Biochemist: An arginine stands out on this target, near the start of a helix and ringed by binder side chains. The protein is the Fido domain-containing protein of Fundidesulfovibrio magnetotacticus.

Target sequence: MQLAAHGEPDVFDLAAAYAFGIARDHPFMDGNKRTAYVACMLFLRLHGAWVRISAAARVVLFERLGKGELGQDALAARLRAGSEK

Starting binder, an 85-residue minibinder: DLELAAEILKGIMKAAKKAKNWKEFLEKLIKILEKFVDKMPPPKKTIVKKFIKGLKKVIKKTDDDDDDTDDAYFELFDEIDKIPR

Modelled complex:
């Protein structure tokens, strides 16, 4: 829900927050990036959002997320840019 | 709705902490989704059923000794992208 008066995050902001948390704060092994991706895609699809990003670009995107080289807002922006109506 | 997505994500985060490897995580995730799918209204119910089907295909391709190789990432991304809208 996007209500400017309340300043609430949209679905891409929320998806990015969950992916960021999984990638950085829940360290089981090298599976964190794959877990973050699956959780992110599931959340988006549950809210009617479909994102198309090439496989190569997704590897880079989630690798940077895991390394701390990609901010949460940057991830949200990339997901939003790839969204299909 | 947001409340249902939050419950699923809480379960995902618990599964990520408890799973010993990627395959075990996928098994736990499928159980979580199967637990909630019957409570979902039709558009979300169908989306989750298709997601479960895709995850079961990923599990069939996943060894117990799975590592975070580039091939494992490409296989996951490919299977998730194949899940129909």
């Amino acid at each position: 829900m996007q209500l400017a008066a309340h300043g609430e995050p949209d679905v891409f902001d929320l998806a990015a927050a969950y992916a960021f948390g999984i990638a950085r704060d829940h360290p089981f092994m090298d599976g964190n990036k794959r877990t973050a991706y699956v959780a992110c895609m599931l959340f988006l699809r549950l809210h009617g959002a479909w994102v198309r990003i090439s496989a190569a670009a997704r590897v880079v995107l989630f690798e940077r997320l895991g390394k701390g080289e990609l901010g949460q807002d940057a991830l949200a922006a990339r997901l939003r840019a790839g969204s299909e109506k | 709705d947001l409340e249902l997505a939050a419950e699923i994500l809480k379960g995902i985060m618990k599964a990520a902490k408890k799973a010993k490897n990627w395959k075990e995580f996928l098994e736990k995730l499928i159980k979580i989704l199967e637990k909630f799918v019957d409570k979902m209204p039709p558009p979300k119910k169908t989306i989750v059923k298709k997601f479960i089907k895709g995850l079961k295909k990923v599990i069939k391709k996943t060894d117990d000794d799975d590592d975070d190789t580039d091939d494992a990432y490409f296989e996951l991304f490919d299977e998730i992208d194949k899940i129909p809208r």

Structural biologist: That is target Arg34, which pairs with binder Asp66 and Asp68 while four binder helices cover the surrounding surface. Every structure and binding outcome here comes from computation, not measurement.

Biochemist: The first step makes Phe77→Ile in helix 4 and Pro84→Lys in the tail.

Structural biologist: The pair is predicted to weaken binding. Phe77 lies against target Tyr37, Ala55, Arg58 and Val59; isoleucine keeps only Tyr37, and the pose shifts. Position 84 has little contact either way, so I suspect the lost ring.

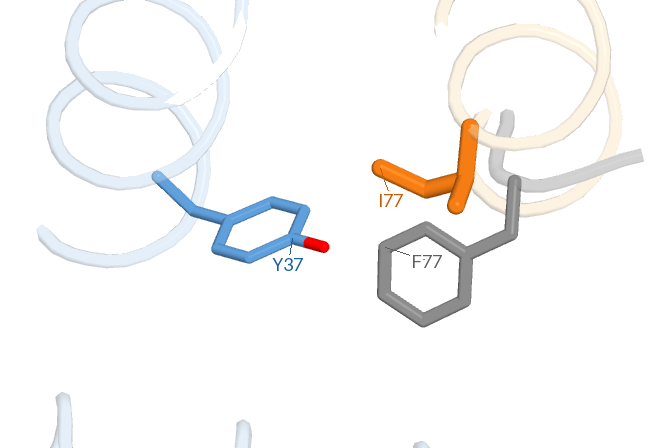
Phe77→Ile near target Tyr37, with the old side chain gray, the new one orange and target residues blue. These views use one predicted model apiece and draw its polar contacts as dashes; the text follows the consensus of the predictions, so the two can differ.

Biochemist: What about Tyr73→Phe with Asp81→Glu, both in helix 4?

Structural biologist: That ranks lower. Without its hydroxyl, residue 73 loses a hydrogen bond to target Lys33. Glu81 keeps the salt bridge to target Arg58, but the binder moves, and either change could be responsible.

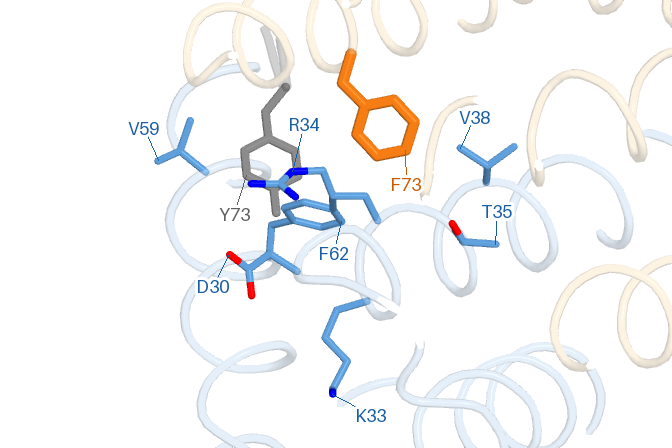
Tyr73→Phe beside target Lys33, Arg34 and Val38.

Biochemist: And Leu9→Met in helix 1, with Tyr73→Gln?

Structural biologist: This ranks higher and becomes the incumbent, the design that later changes build on. Flexible Met9 reaches beyond target Tyr18 to Ala39 and Phe43. Gln73 stays against target Lys33 and Arg34 and adds Val59. Tyrosine's hydrogen bond seems dispensable, though I cannot divide the credit.

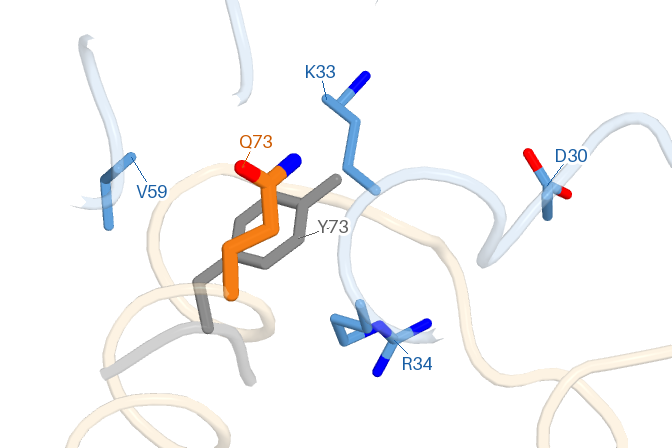
Tyr73→Gln among target Lys33, Arg34 and Val59.

Biochemist: Next come Ala19→Leu in the first loop and Leu55→Met in helix 3.

Structural biologist: They are predicted to be harmless, without a gain, so neither is kept. Leu19 only grazes target Phe28 and Met29, and residue 55 remains at the fringe of target Val38.

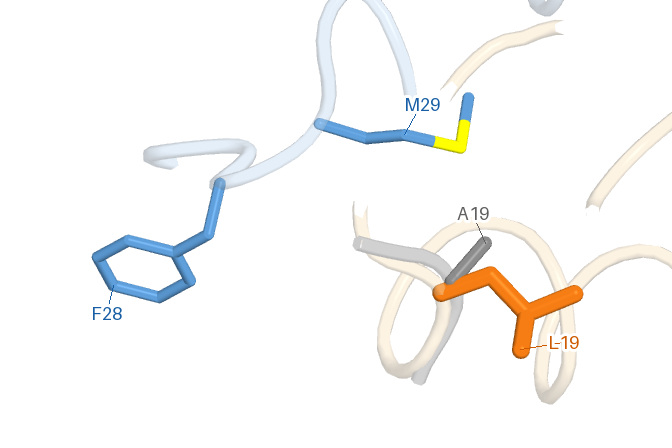
Ala19→Leu near target Phe28 and Met29.

Biochemist: Lys20→His in that loop, plus Val48→Thr in helix 3?

Structural biologist: The ranking holds about level. Neither residue at 20 engages the target steadily, and threonine brushes target Leu46 much as the similarly shaped valine does.

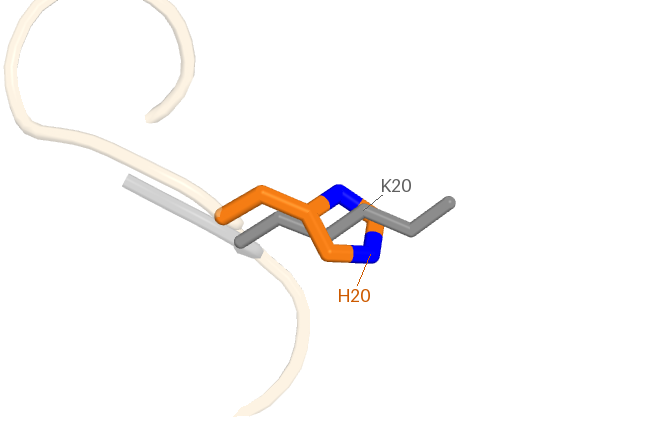
Lys20→His, with no target residue close enough to draw.

Biochemist: How does Leu2→Phe fare, at the start of helix 1?

Structural biologist: It is predicted to be neutral, and leucine stays. The ring settles against target Leu14 and His47, where leucine hardly reaches, but extra packing at this edge apparently adds little.

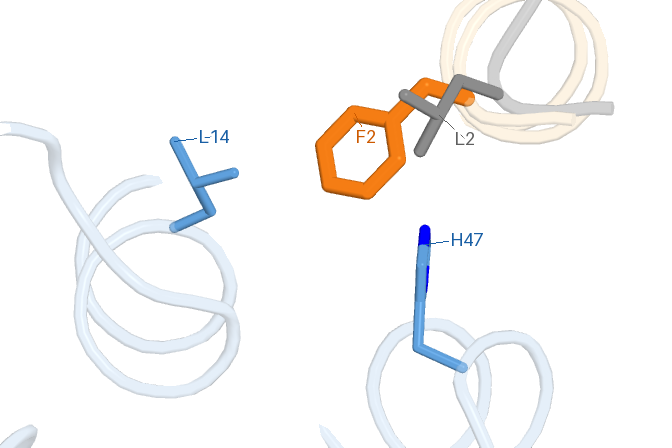
Leu2→Phe beside target Leu14 and His47.

Biochemist: At the opposite end, Arg85→Ile?

Structural biologist: That is predicted to be harmful. Both side chains rest on target Trp50, but only arginine forms a salt bridge with target Glu84, so the charge probably matters.

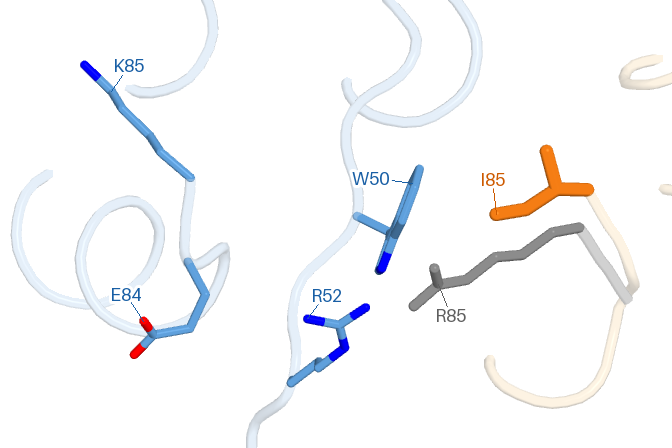
Arg85→Ile near target Trp50 and Glu84.

Biochemist: What does Phe51→Thr do in helix 3?

Structural biologist: It ranks lower. Phenylalanine spans target Val38, Leu42 and Arg45, whereas small, polar threonine scarcely reaches Leu42. That likely leaves a hydrophobic patch poorly covered.

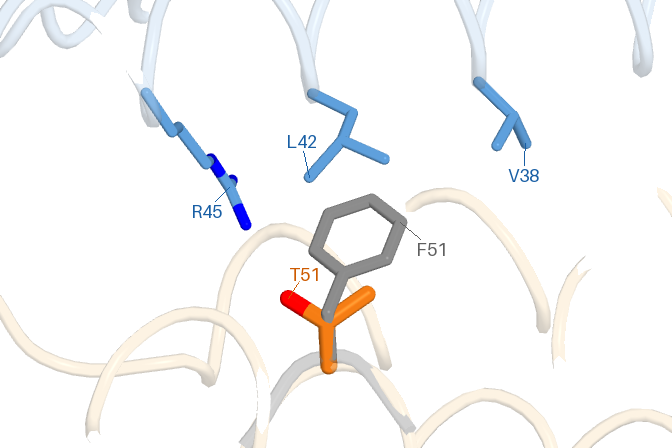
Phe51→Thr opposite target Val38, Leu42 and Arg45.

Biochemist: And Leu29→Phe in helix 2?

Structural biologist: It ranks about the same and is not kept. The ring meets target Val38, which leucine only skims, and also Leu42. Binder Phe51 loses its contact with that valine, so one contact may simply replace another.

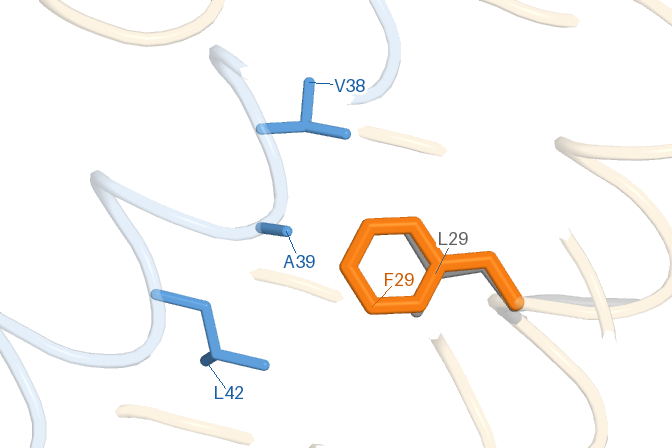
Leu29→Phe near target Val38, Ala39 and Leu42.

Biochemist: Then Ile47→Leu in helix 3 and Leu76→Ile in helix 4?

Structural biologist: Predicted binding hardly moves, and the incumbent stands. Either isomer at 47 leans on target Arg45. Ile76 retains target Arg34 but lets go of Val38, which binder Trp22 picks up.

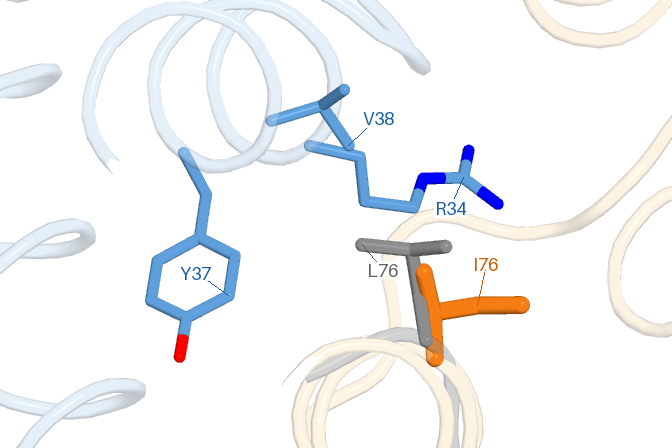
Leu76→Ile beside target Arg34, Tyr37 and Val38.

Biochemist: What happens with Asp81→Thr?

Structural biologist: It is predicted to weaken binding sharply. Aspartate hydrogen-bonds to target Tyr37 and pairs with Arg58; uncharged threonine does neither. The pose shifts and helix 3 loses packing against target Arg45, suggesting that this carboxylate helps position the whole binder.

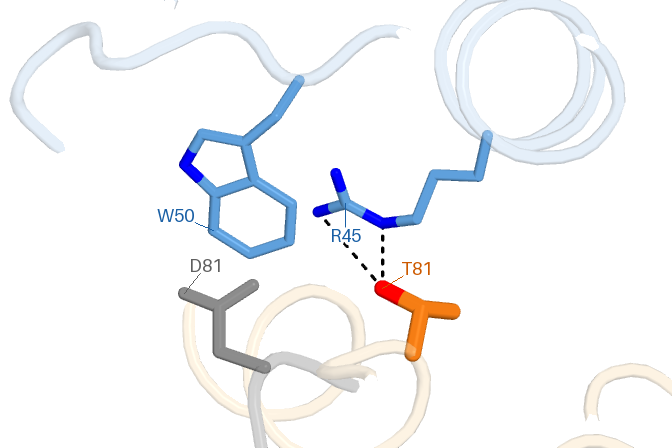
Asp81→Thr near target Arg45 and Trp50.

Biochemist: Back in helix 2, Leu29→Tyr?

Structural biologist: This ranks lower. Tyrosine reaches target Val38 and Leu42 just as phenylalanine does, so the difference may be the cost of a hydroxyl in nonpolar surroundings. Binder Gln73 and Phe74 also lose target Val59.

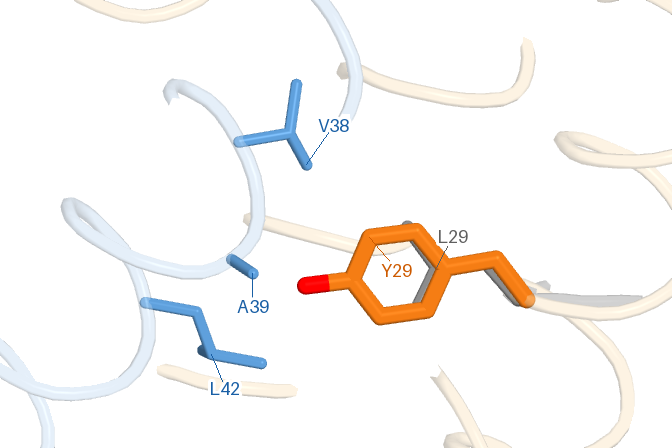
Leu29→Tyr near target Val38, Ala39 and Leu42.

Biochemist: And Phe77→Tyr?

Structural biologist: That is predicted to be helpful, and the incumbent takes it. The ring still covers target Arg34, Tyr37, Arg58 and Val59, while giving up Phe62. A hydroxyl may suit this partly polar setting, but no new hydrogen bond appears, and the contacts leave the gain unexplained.

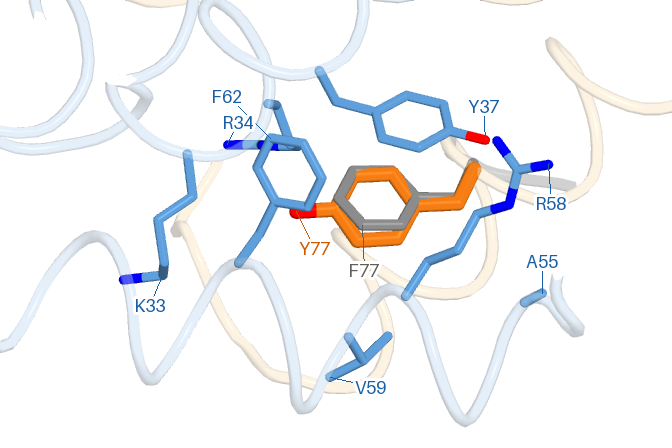
Phe77→Tyr among target Arg34, Tyr37, Arg58 and Val59.

Biochemist: What of Asn21→Gln, just before helix 2?

Structural biologist: It is predicted to be harmless but no better, so asparagine stays. Both amides only brush target Asp30, and glutamine drops a faint contact with target Phe28.

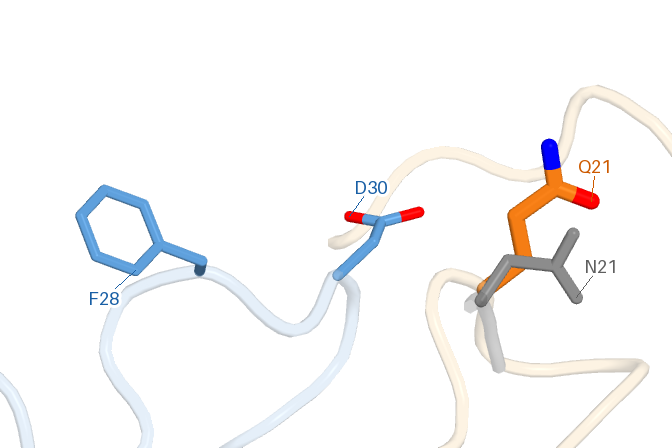
Asn21→Gln near target Phe28 and Asp30.

Biochemist: Asp68→Gln, in the acidic loop before helix 4?

Structural biologist: It is predicted to weaken binding. Aspartate forms salt bridges with target Lys33 and Arg34. Neutral glutamine loses them and merely skims target Asp30, so this basic patch seems to need a negative partner.

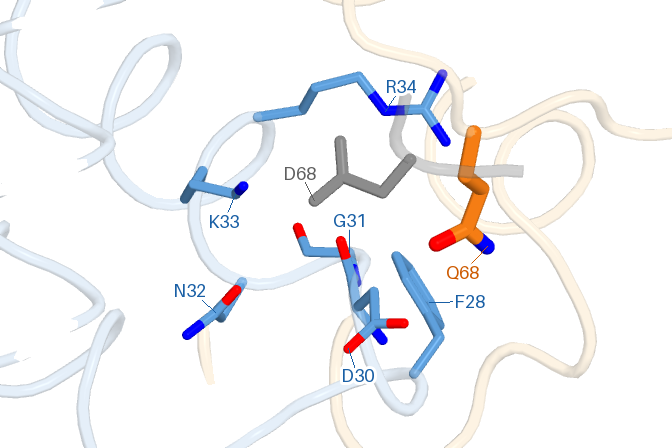
Asp68→Gln beside target Asp30, Lys33 and Arg34.

Biochemist: How about Ala72→Ile in helix 4?

Structural biologist: The design ranks lower. Isoleucine presses on target Arg34, which alanine only just reaches, but binder Asp66 loses its salt bridge to that arginine. The branched side chain may crowd a more valuable interaction.

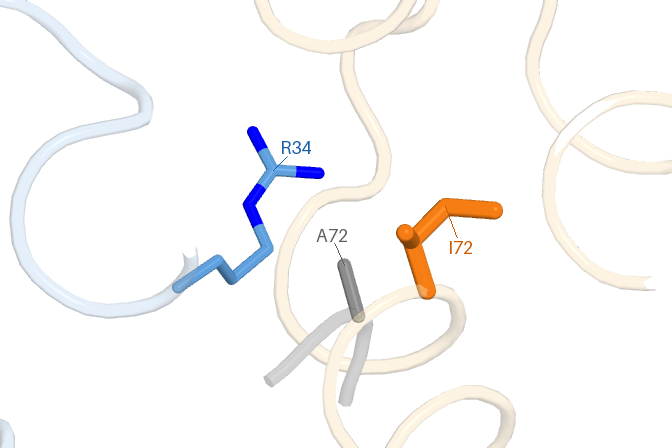
Ala72→Ile beside target Arg34.

Biochemist: Now Trp22→Phe in helix 2, together with Phe51→Ile.

Structural biologist: The pair is predicted to strengthen binding, and both are carried forward. Phe22 keeps target Arg34 and Thr35, adds Val38 and makes a backbone-to-backbone hydrogen bond with Asp30. Ile51 gives up target Val38 but, unlike threonine, holds Leu42 and Arg45. Smaller hydrophobic groups may seat better, though neither change is tested alone.

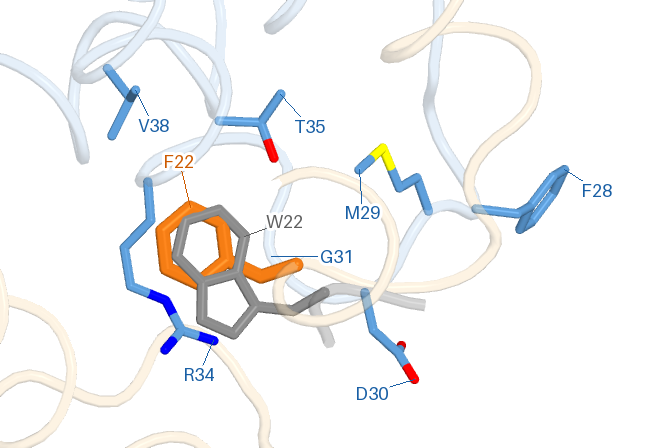
Trp22→Phe near target Asp30, Arg34, Thr35 and Val38.

Biochemist: What about Ala16→Glu in helix 1, with Ala72→Gly?

Structural biologist: That ranks far lower. Glu16 keeps alanine's contact with target Ile22 but brings a negative charge near target Asp25. Gly72 loses the packing on target Arg34 and may loosen its helix. Binder Phe22's backbone hydrogen bond goes too, and either change could contribute.

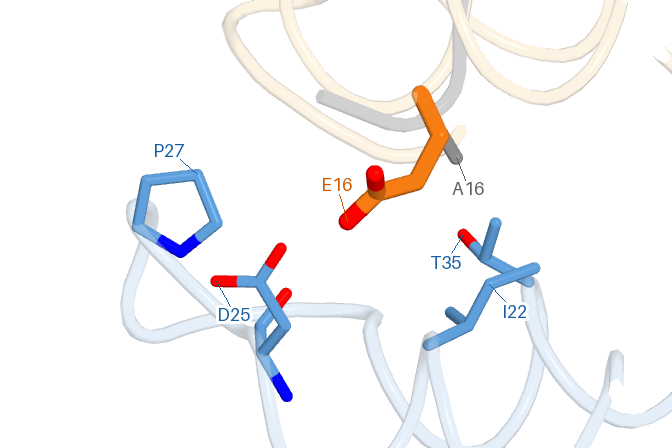
Ala16→Glu near target Ile22, Asp25 and Thr35.

Biochemist: And Asp66→Glu in the acidic loop, with Tyr77→Lys?

Structural biologist: Together they are predicted to be very harmful. Glu66 retains the charge yet loses the salt bridge to target Arg34. Lys77 abandons target Tyr37, Ala55 and Val59, touching only Arg58, which is also positive. Both losses plausibly count.

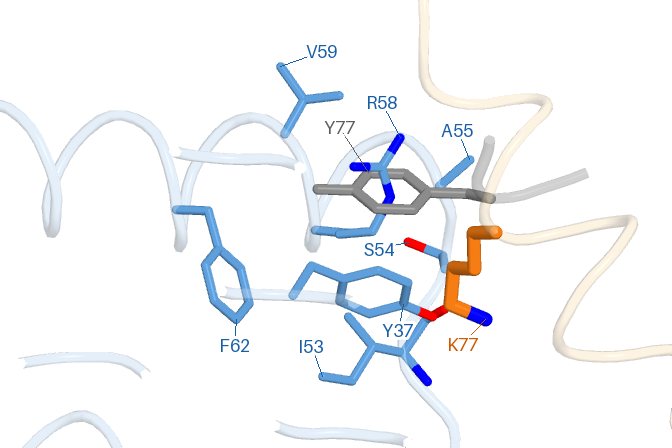
Tyr77→Lys among target Tyr37, Ala55, Arg58 and Val59.

Biochemist: Which design comes out best overall?

Structural biologist: The one carrying Leu9→Met, Trp22→Phe, Phe51→Ile, Tyr73→Gln and Phe77→Tyr. It ranks far higher than the start, with a confidently predicted interface.

Final sequence: DLELAAEIMKGIMKAAKKAKNFKEFLEKLIKILEKFVDKMPPPKKTIVKKIIKGLKKVIKKTDDDDDDTDDAQFELYDEIDKIPR

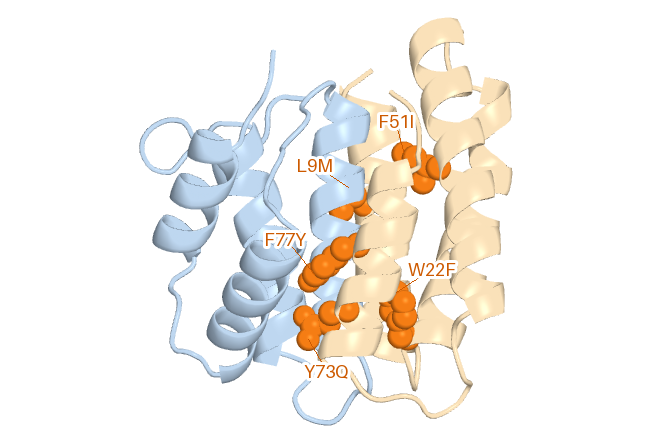
The final complex, with the target pale blue, the binder pale orange and side chains that differ from the start as orange spheres.

Biochemist: So what does this target want from a binder?

Structural biologist: The predictions favor acidic side chains facing its basic ones: binder Asp66 and Asp68 at target Arg34, and binder Asp81 at target Arg58. At the tail, they favor Arg85 beside target Trp50 and Glu84.

They also favor an aromatic ring at binder position 77, preferably tyrosine, over target Tyr37, Arg58 and Val59. Binder Phe22 and Ile51 supply hydrophobic cover along the target helix from Arg34 to Arg45, and binder Met9 covers target Tyr18 and Phe43. These, like Gln73, have support only from paired changes.

In the binder, they argue against removing the charge at 68, 81 or 85, shrinking 51 to threonine, putting a hydroxyl on a ring at 29, or replacing Ala72 with something bulky. An acid at 16 and a lysine at 77 are suspect too, while extra bulk at peripheral positions such as 2 and 19 brings no predicted gain.